Q: What is the target?

A: It is a bacterial sensory transduction regulator from Saprospira, or possibly one domain of it.

Q: What is the site like?

A: It is largely helical, with aromatic and aliphatic side chains, an adjoining loop and charged residues nearby. A 77-residue minibinder meets it with its first and third helices.

Q: The target sequence is: MKELADYQATIEAAIQKLGVDPKVCRTDKENRWHLHRGNAEIVVLLRESTTFEQKKRPSLVIVSPIVVVPAAIEARQELMELILKTNHQLITESFSMTREQAGHEVVYLSSTYFIEEMSEKEIEYSLSSQSYFALQFTSMLRKRFMGIDDKETAQKEHTPFKLDDE

The binder starts as: GYTFRDPERDLDEVFEKAEEAEEGNPEEAAEEIISRLRSIIRKGGRRASNFVRLFLALFEAAGLDKLVKALSDFNPD

Predicted structure:
């Protein structure tokens, strides 16, 4: 049987294959890693979840804050309808909303897996997939609903100092 | 090995084409866009199908309303 430490090691191996040093992104050793892709934050959690059969199983949770819900009623309705329609089509990821301590409502993109059933490559895929879409949705929805333009980040990624092309 | 950067570059190219089509003739571009998305799904299987589902939601998030209507019958499954 695998111990929690075995799952931690598998998660960190997947993080390393994505090019991130797990020691830098691990927070306070509470099975939590913070990653970034551009302006998007990706929080990785290893925790126990209760199944519908009342059993506790280790699970991988990947969570990204995406956009602050606008206060204007029409914009709020538009955003909520968009994320509800999108959720209907999704398999592994979902959007959710919660109220933060400061009173703001924030939309998150998240995915949850029982990690006992995942290989290292499946964890790597899940992190890569969520990081890509967290970046894309954050960029588009913050621009559309909050008026924030992230083009400067994208322009810097095209600078000529990329030496891996030699 | 198999990485997900190859699907990401393919999808970024499709998104650029979608933005151009929205300003031009989205109905004419829809067939090409669907063909590219099906090629990505064929190469990547179930994992790529989920990528494509989320990717189609990006069109609506970006406000490409004409293209979304032109693609309304496309099912990545």
């Amino acid at each position: 049987m695998k111990e929690l430490a075995d799952y931690q090691a598998t998660i960190e191996a997947a993080i390393q294959k994505l090019g991130v040093d797990p020691k830098v992104c691990r927070t306070d050793k509470e099975n939590r890693w913070h990653l970034h892709r551009g302006n998007a934050e990706i929080v990785v959690l290893l925790r126990e979840s209760t199944t519908f059969e009342q059993k506790k199983r280790p699970s991988l949770v990947i969570v990204s804050p995406i956009v602050v819900v606008p206060a204007a009623i029409e914009a709020r309705q538009e955003l909520m309808e968009l994320i509800l329609k999108t959720n209907h089509q999704l398999i592994t990821e979902s959007f959710s909303m919660t109220r933060e301590q400061a009173g703001h409502e924030v939309v998150y993109l998240s995915s949850t897996y029982f990690i006992e059933e995942m290989s290292e490559k499946e964890i790597e895929y899940s992190l890569s997939s969520q990081s890509y879409f967290a970046l894309q949705f954050t960029s588009m929805l913050r621009k559309r609903f909050m008026g924030i333009d992230d083009k400067e980040t994208a322009q810097k990624e095209h600078t000529p100092f990329k030496l891996d092309d030699e | 090995g198999y990485t997900f950067r190859d699907p990401e570059r393919d999808l970024d190219e499709v998104f650029e084409k979608a933005e151009e089509a929205e300003e031009g003739n989205p109905e004419e571009a829809a067939e090409e866009i669907i063909s590219r998305l099906r090629s990505i799904i064929r190469k990547g299987g179930r994992r790529a199908s989920n990528f494509v589902r989320l990717f189609l939601a990006l069109f609506e998030a970006a406000g490409l309303d004409k293209l979304v209507k032109a693609l309304s019958d496309f099912n990545p499954d």

What are the outcomes based on?

A: Every structure and every verdict on binding is computed, not measured. Each mutant is compared with the template, the best design up to that point.

Q: What does L11→F/A48→D do to the binder?

A: Predicted binding is weaker, with no reliable placement on the target. In the template, L11 in helix 1 grazes target Y132, while A48 in helix 3 has no lasting contact. Either the added bulk or the new charge could be responsible.

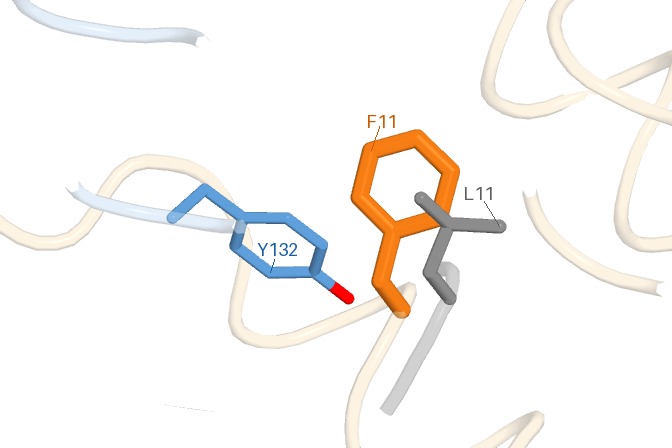
L11→F beside target Y132, with the old side chain gray, the new one orange and target residues blue. The close-ups each come from a single predicted structure, whose polar contacts are dashed; the description keeps to bonds found in a majority of the models.

Q: And F15→N?

A: The calculation disfavors it and cannot settle on a complex. F15, in helix 1, rests against target M140. A small polar amide is probably a poor substitute for a ring on that greasy side chain.

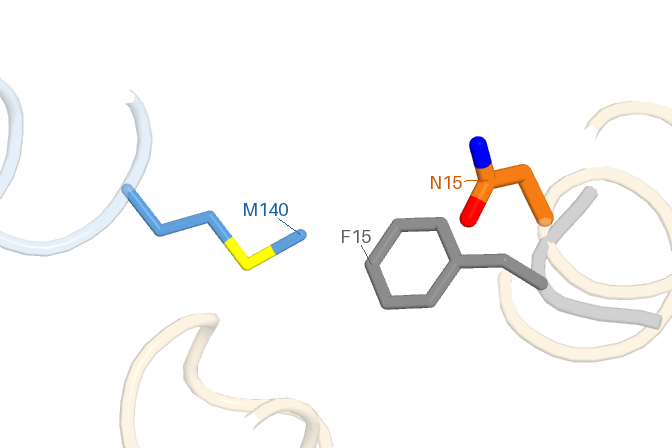
F15→N near target M140, with the mutant laid onto the template's pose.

Q: How does A61→L fare?

A: It weakens predicted binding, leaving the pose uncertain. A61, in helix 3, touches target F137 and hydrogen-bonds through its backbone to target R144. Leucine suits nonpolar surroundings, so its branched shape may be the difficulty.

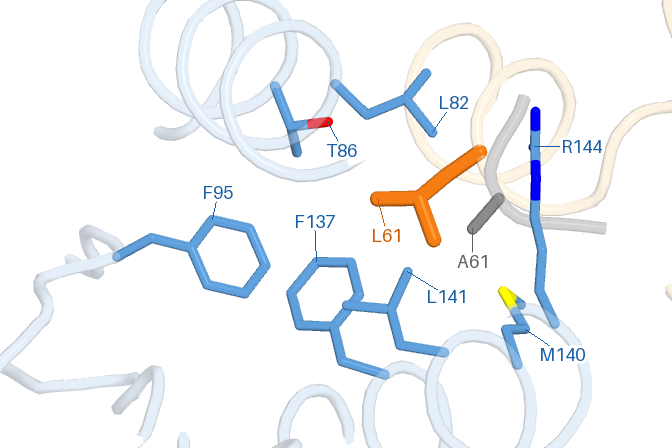
A61→L among target L82, T86, F95, F137, M140, L141 and R144.

Q: What about F51→D?

A: This is disfavored by the calculation, and no dependable pose emerges. F51, in helix 3, lies against target Y125, S129, Y132 and F133. A short carboxylate presumably gives up that packing without making anything in return.

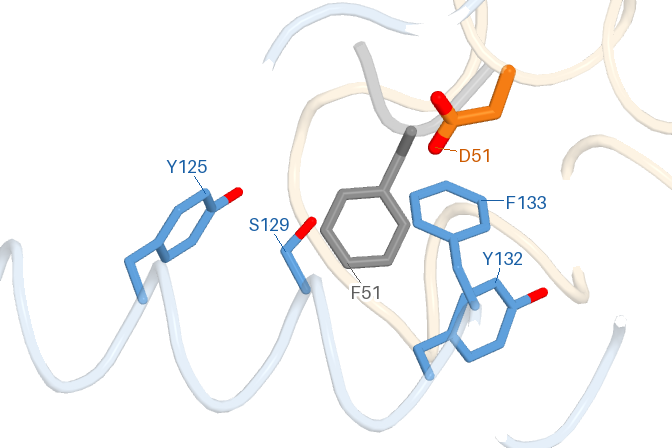
F51→D with target Y125, S129, Y132 and F133.

Q: What happens with P7→M?

A: Predicted binding is stronger, and this mutant becomes the template. Neither side chain at this helix 1 position keeps contact with the target, but binder L11 now sits more firmly on target Y132. Replacing proline may let the helix adjust, though the contacts give no direct explanation.

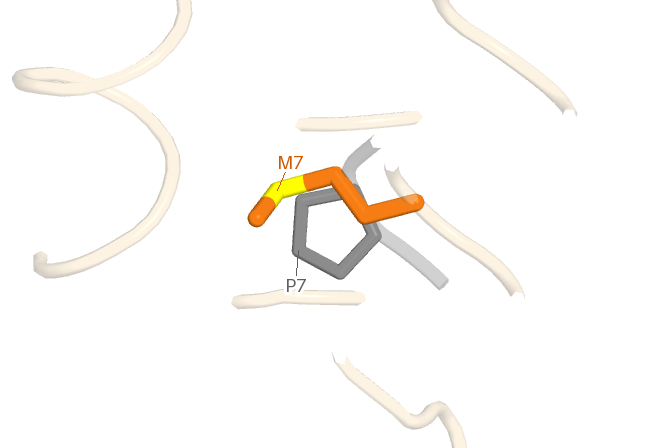
P7→M, with no target residue close enough to draw.

Q: And E8→D/A61→S?

A: Predicted binding weakens, and the placement becomes unreliable. Binder E8 forms a salt bridge with target R37 and leans on target Y132, and the shorter aspartate may not reach. Serine puts a hydroxyl where A61 meets target F137. The two effects cannot be separated.

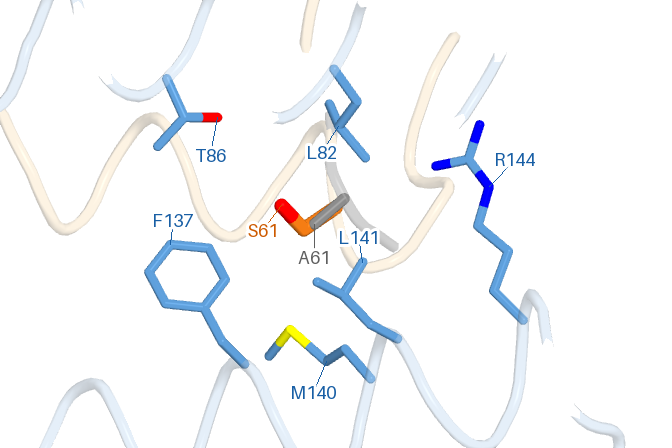
A61→S near target L82, T86, F137, M140, L141 and R144.

Q: How about A61→Q?

A: The calculation disfavors it. Glutamine keeps alanine's contacts, reaches target L82 and L141, and hydrogen-bonds to target T86. Burying an amide in this mostly nonpolar pocket may cost more than those additions repay.

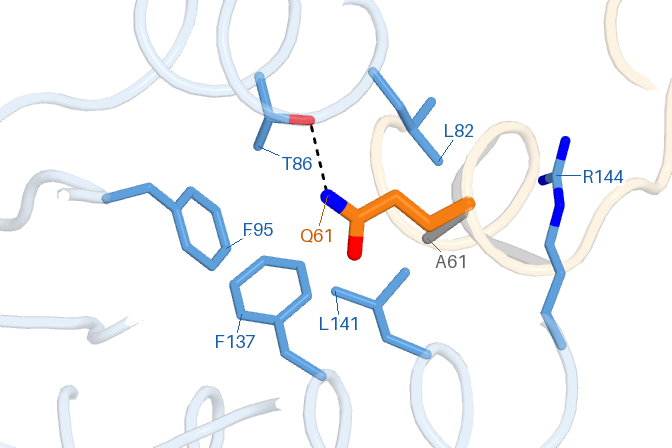
A61→Q among target L82, T86, F95, F137, L141 and R144.

Q: What comes of L54→V/E60→K?

A: Predicted binding is about level, so the template stays. In helix 3, valine retains leucine's contacts with target L90 and F133 but loses F137. Lysine turns E60's salt bridge with target K85 into a pairing of like charges, and binder L11 slips off target Y132. Neither the full leucine nor that salt bridge seems essential.

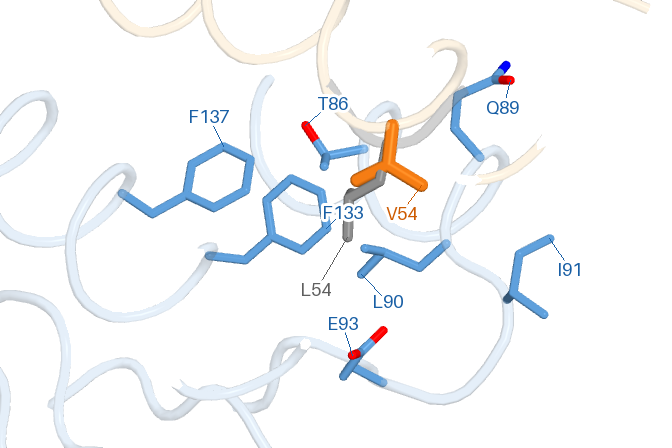
L54→V with target L90, I91, E93, F133 and F137.

Q: And L11→R/L54→T?

A: Predicted binding is much weaker, with no trustworthy pose. Arginine brings charge to where L11 meets target Y132. Threonine, whose branching is awkward in helices, replaces a leucine lying on target L90, F133 and F137. Either change, or both, could be the cause.

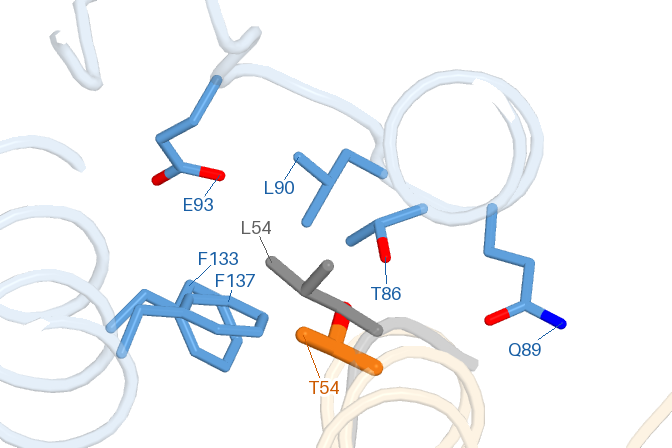
L54→T near target L90, E93, F133 and F137.

Q: What does F55→L do?

A: It makes little difference to predicted binding and is not kept. F55, in helix 3, presses on target F133, which leucine only brushes, and binder L54 loses touch with target F137. The ring at 55 appears dispensable here.

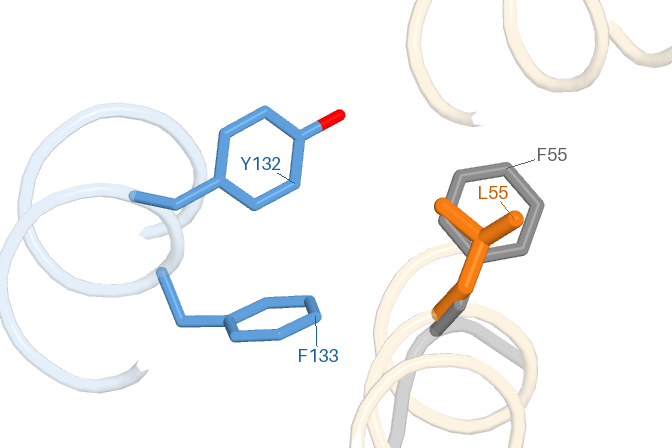
F55→L beside target Y132 and F133.

Q: How does L54→S/A61→M fare?

A: The calculation strongly favors it, making it the new template. Methionine extends beyond target F137 to L82, T86, F95, M140 and L141, keeping the backbone bond to R144. Flexible, unbranched and nonpolar, it may fit where leucine and glutamine struggle.

Serine gives up target F137 but stays against L90 and F133, and hydrogen-bonds to the backbone of I91 in the target's loop. Binder A57 gains target Q89, while binder L11 and E60 lose contacts. This mutant alone cannot divide the credit between the changes.

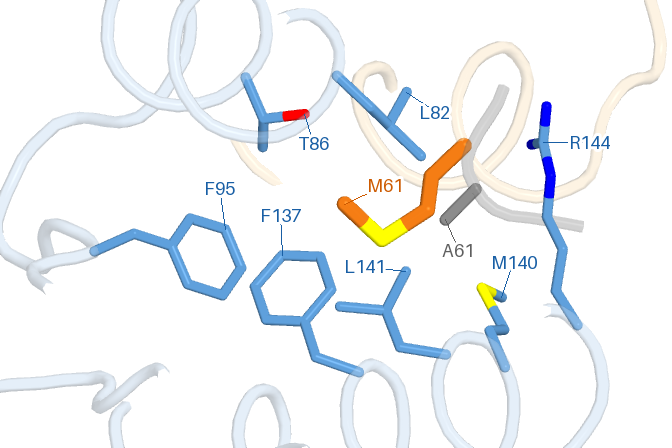
A61→M among target L82, T86, F95, F137, M140, L141 and R144.

Q: What about R5→H/S54→A?

A: Predicted binding is weaker. R5, in helix 1, only skims target F161, and histidine makes no stable contact. Alanine still touches target L90 and F133 but has no hydroxyl for the I91 backbone. Hydrogen bonds from binder D12 and R47 to target Y132 and Y125 also disappear. Losing serine's bond is a plausible cause, but R5→H may contribute.

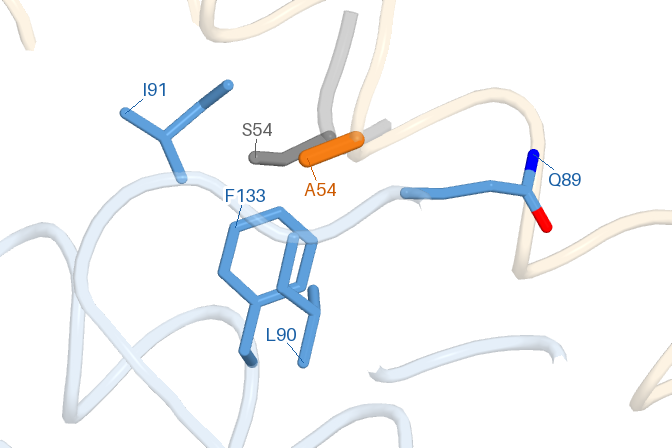
S54→A with target Q89, L90, I91 and F133.

Q: And S54→Y?

A: It is heavily disfavored by the calculation. Tyrosine actually touches more of the target's loop, hydrogen-bonding to E93 and the backbone of I91 and T92. Elsewhere, binder L11 and E60 regain contacts, but F4, R47 and A57 lose their links to target S129, Y125 and Q89. The large ring may shift the binder's seating, so extra local contacts need not help.

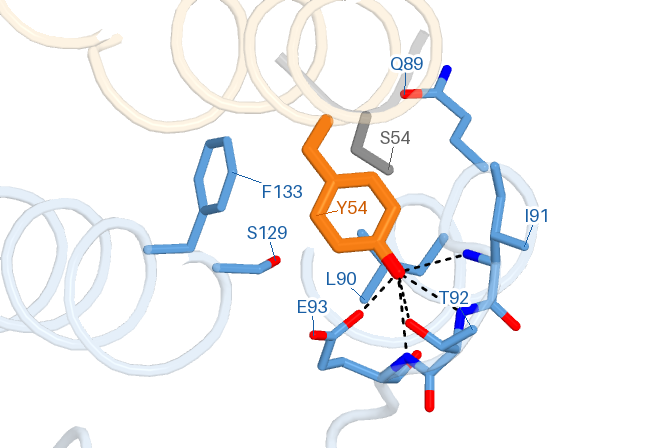
S54→Y with target L90, I91, T92, E93 and F133.

Q: What happens with E60→D?

A: Predicted binding is essentially unchanged, as is the template. E60 now only grazes target K85 and Q89, and aspartate forms a hydrogen bond to Q89. Such a bond at the rim probably adds little, since water competes for it.

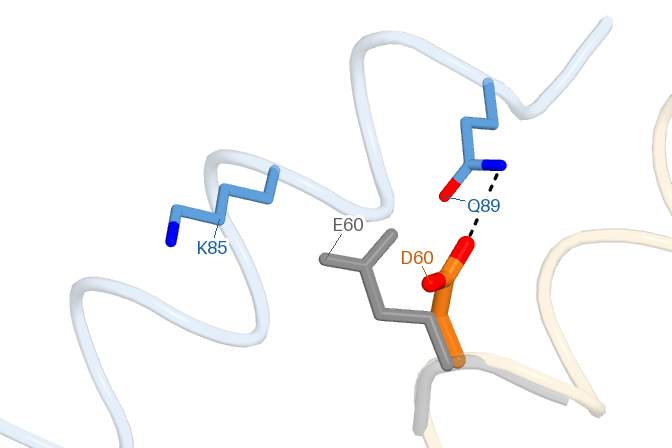
E60→D beside target K85 and Q89.

Q: How about M61→G?

A: Predicted binding drops. The backbone bond to target R144 survives and binder L58 gains target Y132, but all of methionine's packing in the pocket is gone. This single change suggests that the side chain matters, although glycine may also loosen the helix.

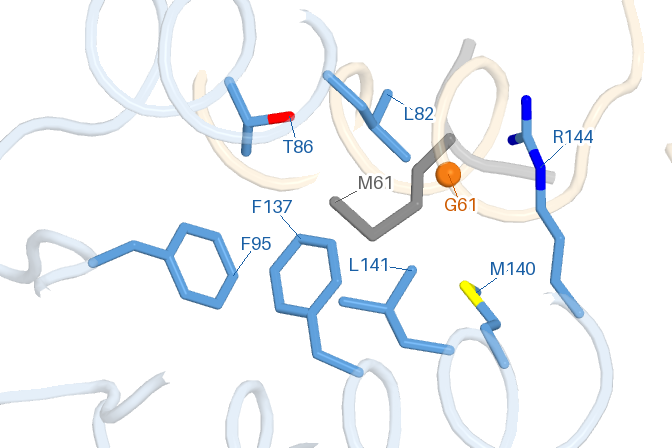
M61→G among target L82, T86, F95, F137, M140, L141 and R144.

Q: And F51→E?

A: The calculation favors it, and it becomes the template. Glutamate gives up the ring's contacts with target Y132 and F133, lies along Y125 and hydrogen-bonds to S129, despite the like charge of target E93 nearby. Binder F4 and L11 now meet target Y132 and binder F55 meets F133, perhaps compensating, while binder S54 leaves target L90. Glutamate's longer reach may explain the contrast with aspartate, though that mutant comes from a different template.

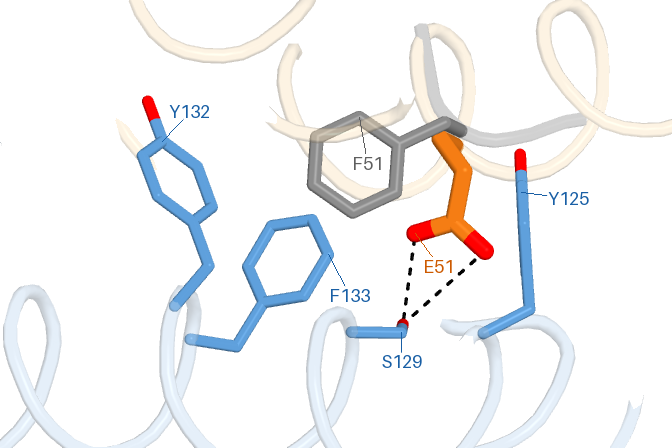
F51→E with target Y125, S129, Y132 and F133.

Q: Which design is best overall?

A: The one carrying P7→M/F51→E/L54→S/A61→M, which has a confidently modelled interface and much stronger predicted binding than the start.

Its sequence is: GYTFRDMERDLDEVFEKAEEAEEGNPEEAAEEIISRLRSIIRKGGRRASNEVRSFLALFEMAGLDKLVKALSDFNPD

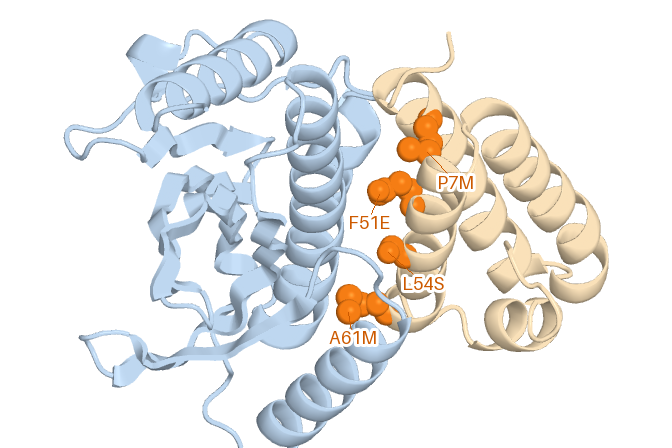
The final complex, with the target pale blue, the binder pale orange and side chains that differ from the start as orange spheres.

Q: What does this target want from a binder?

A: In helix 3, the predictions favor methionine at binder position 61, filling the pocket around target L82, F95, F137 and L141. They also favor a small serine at 54, bonding to the target's I91 backbone, and a glutamate at 51 that reaches target S129. Binder L58 covers target F133, F137 and M140, though no mutant tests it.

In helix 1, the favored design keeps F15 on target M140, E8 paired with target R37, and F4, L11 and D12 around target Y132. Methionine is preferred to proline at 7, apparently for indirect reasons.

The predictions argue against asparagine at binder position 15, aspartate at 51, tyrosine at 54, and leucine, glutamine or glycine at 61. Positions 55 and 60 look more forgiving. Overall, they reward side chains whose shape and polarity suit their surroundings, rather than those that simply touch more of the target.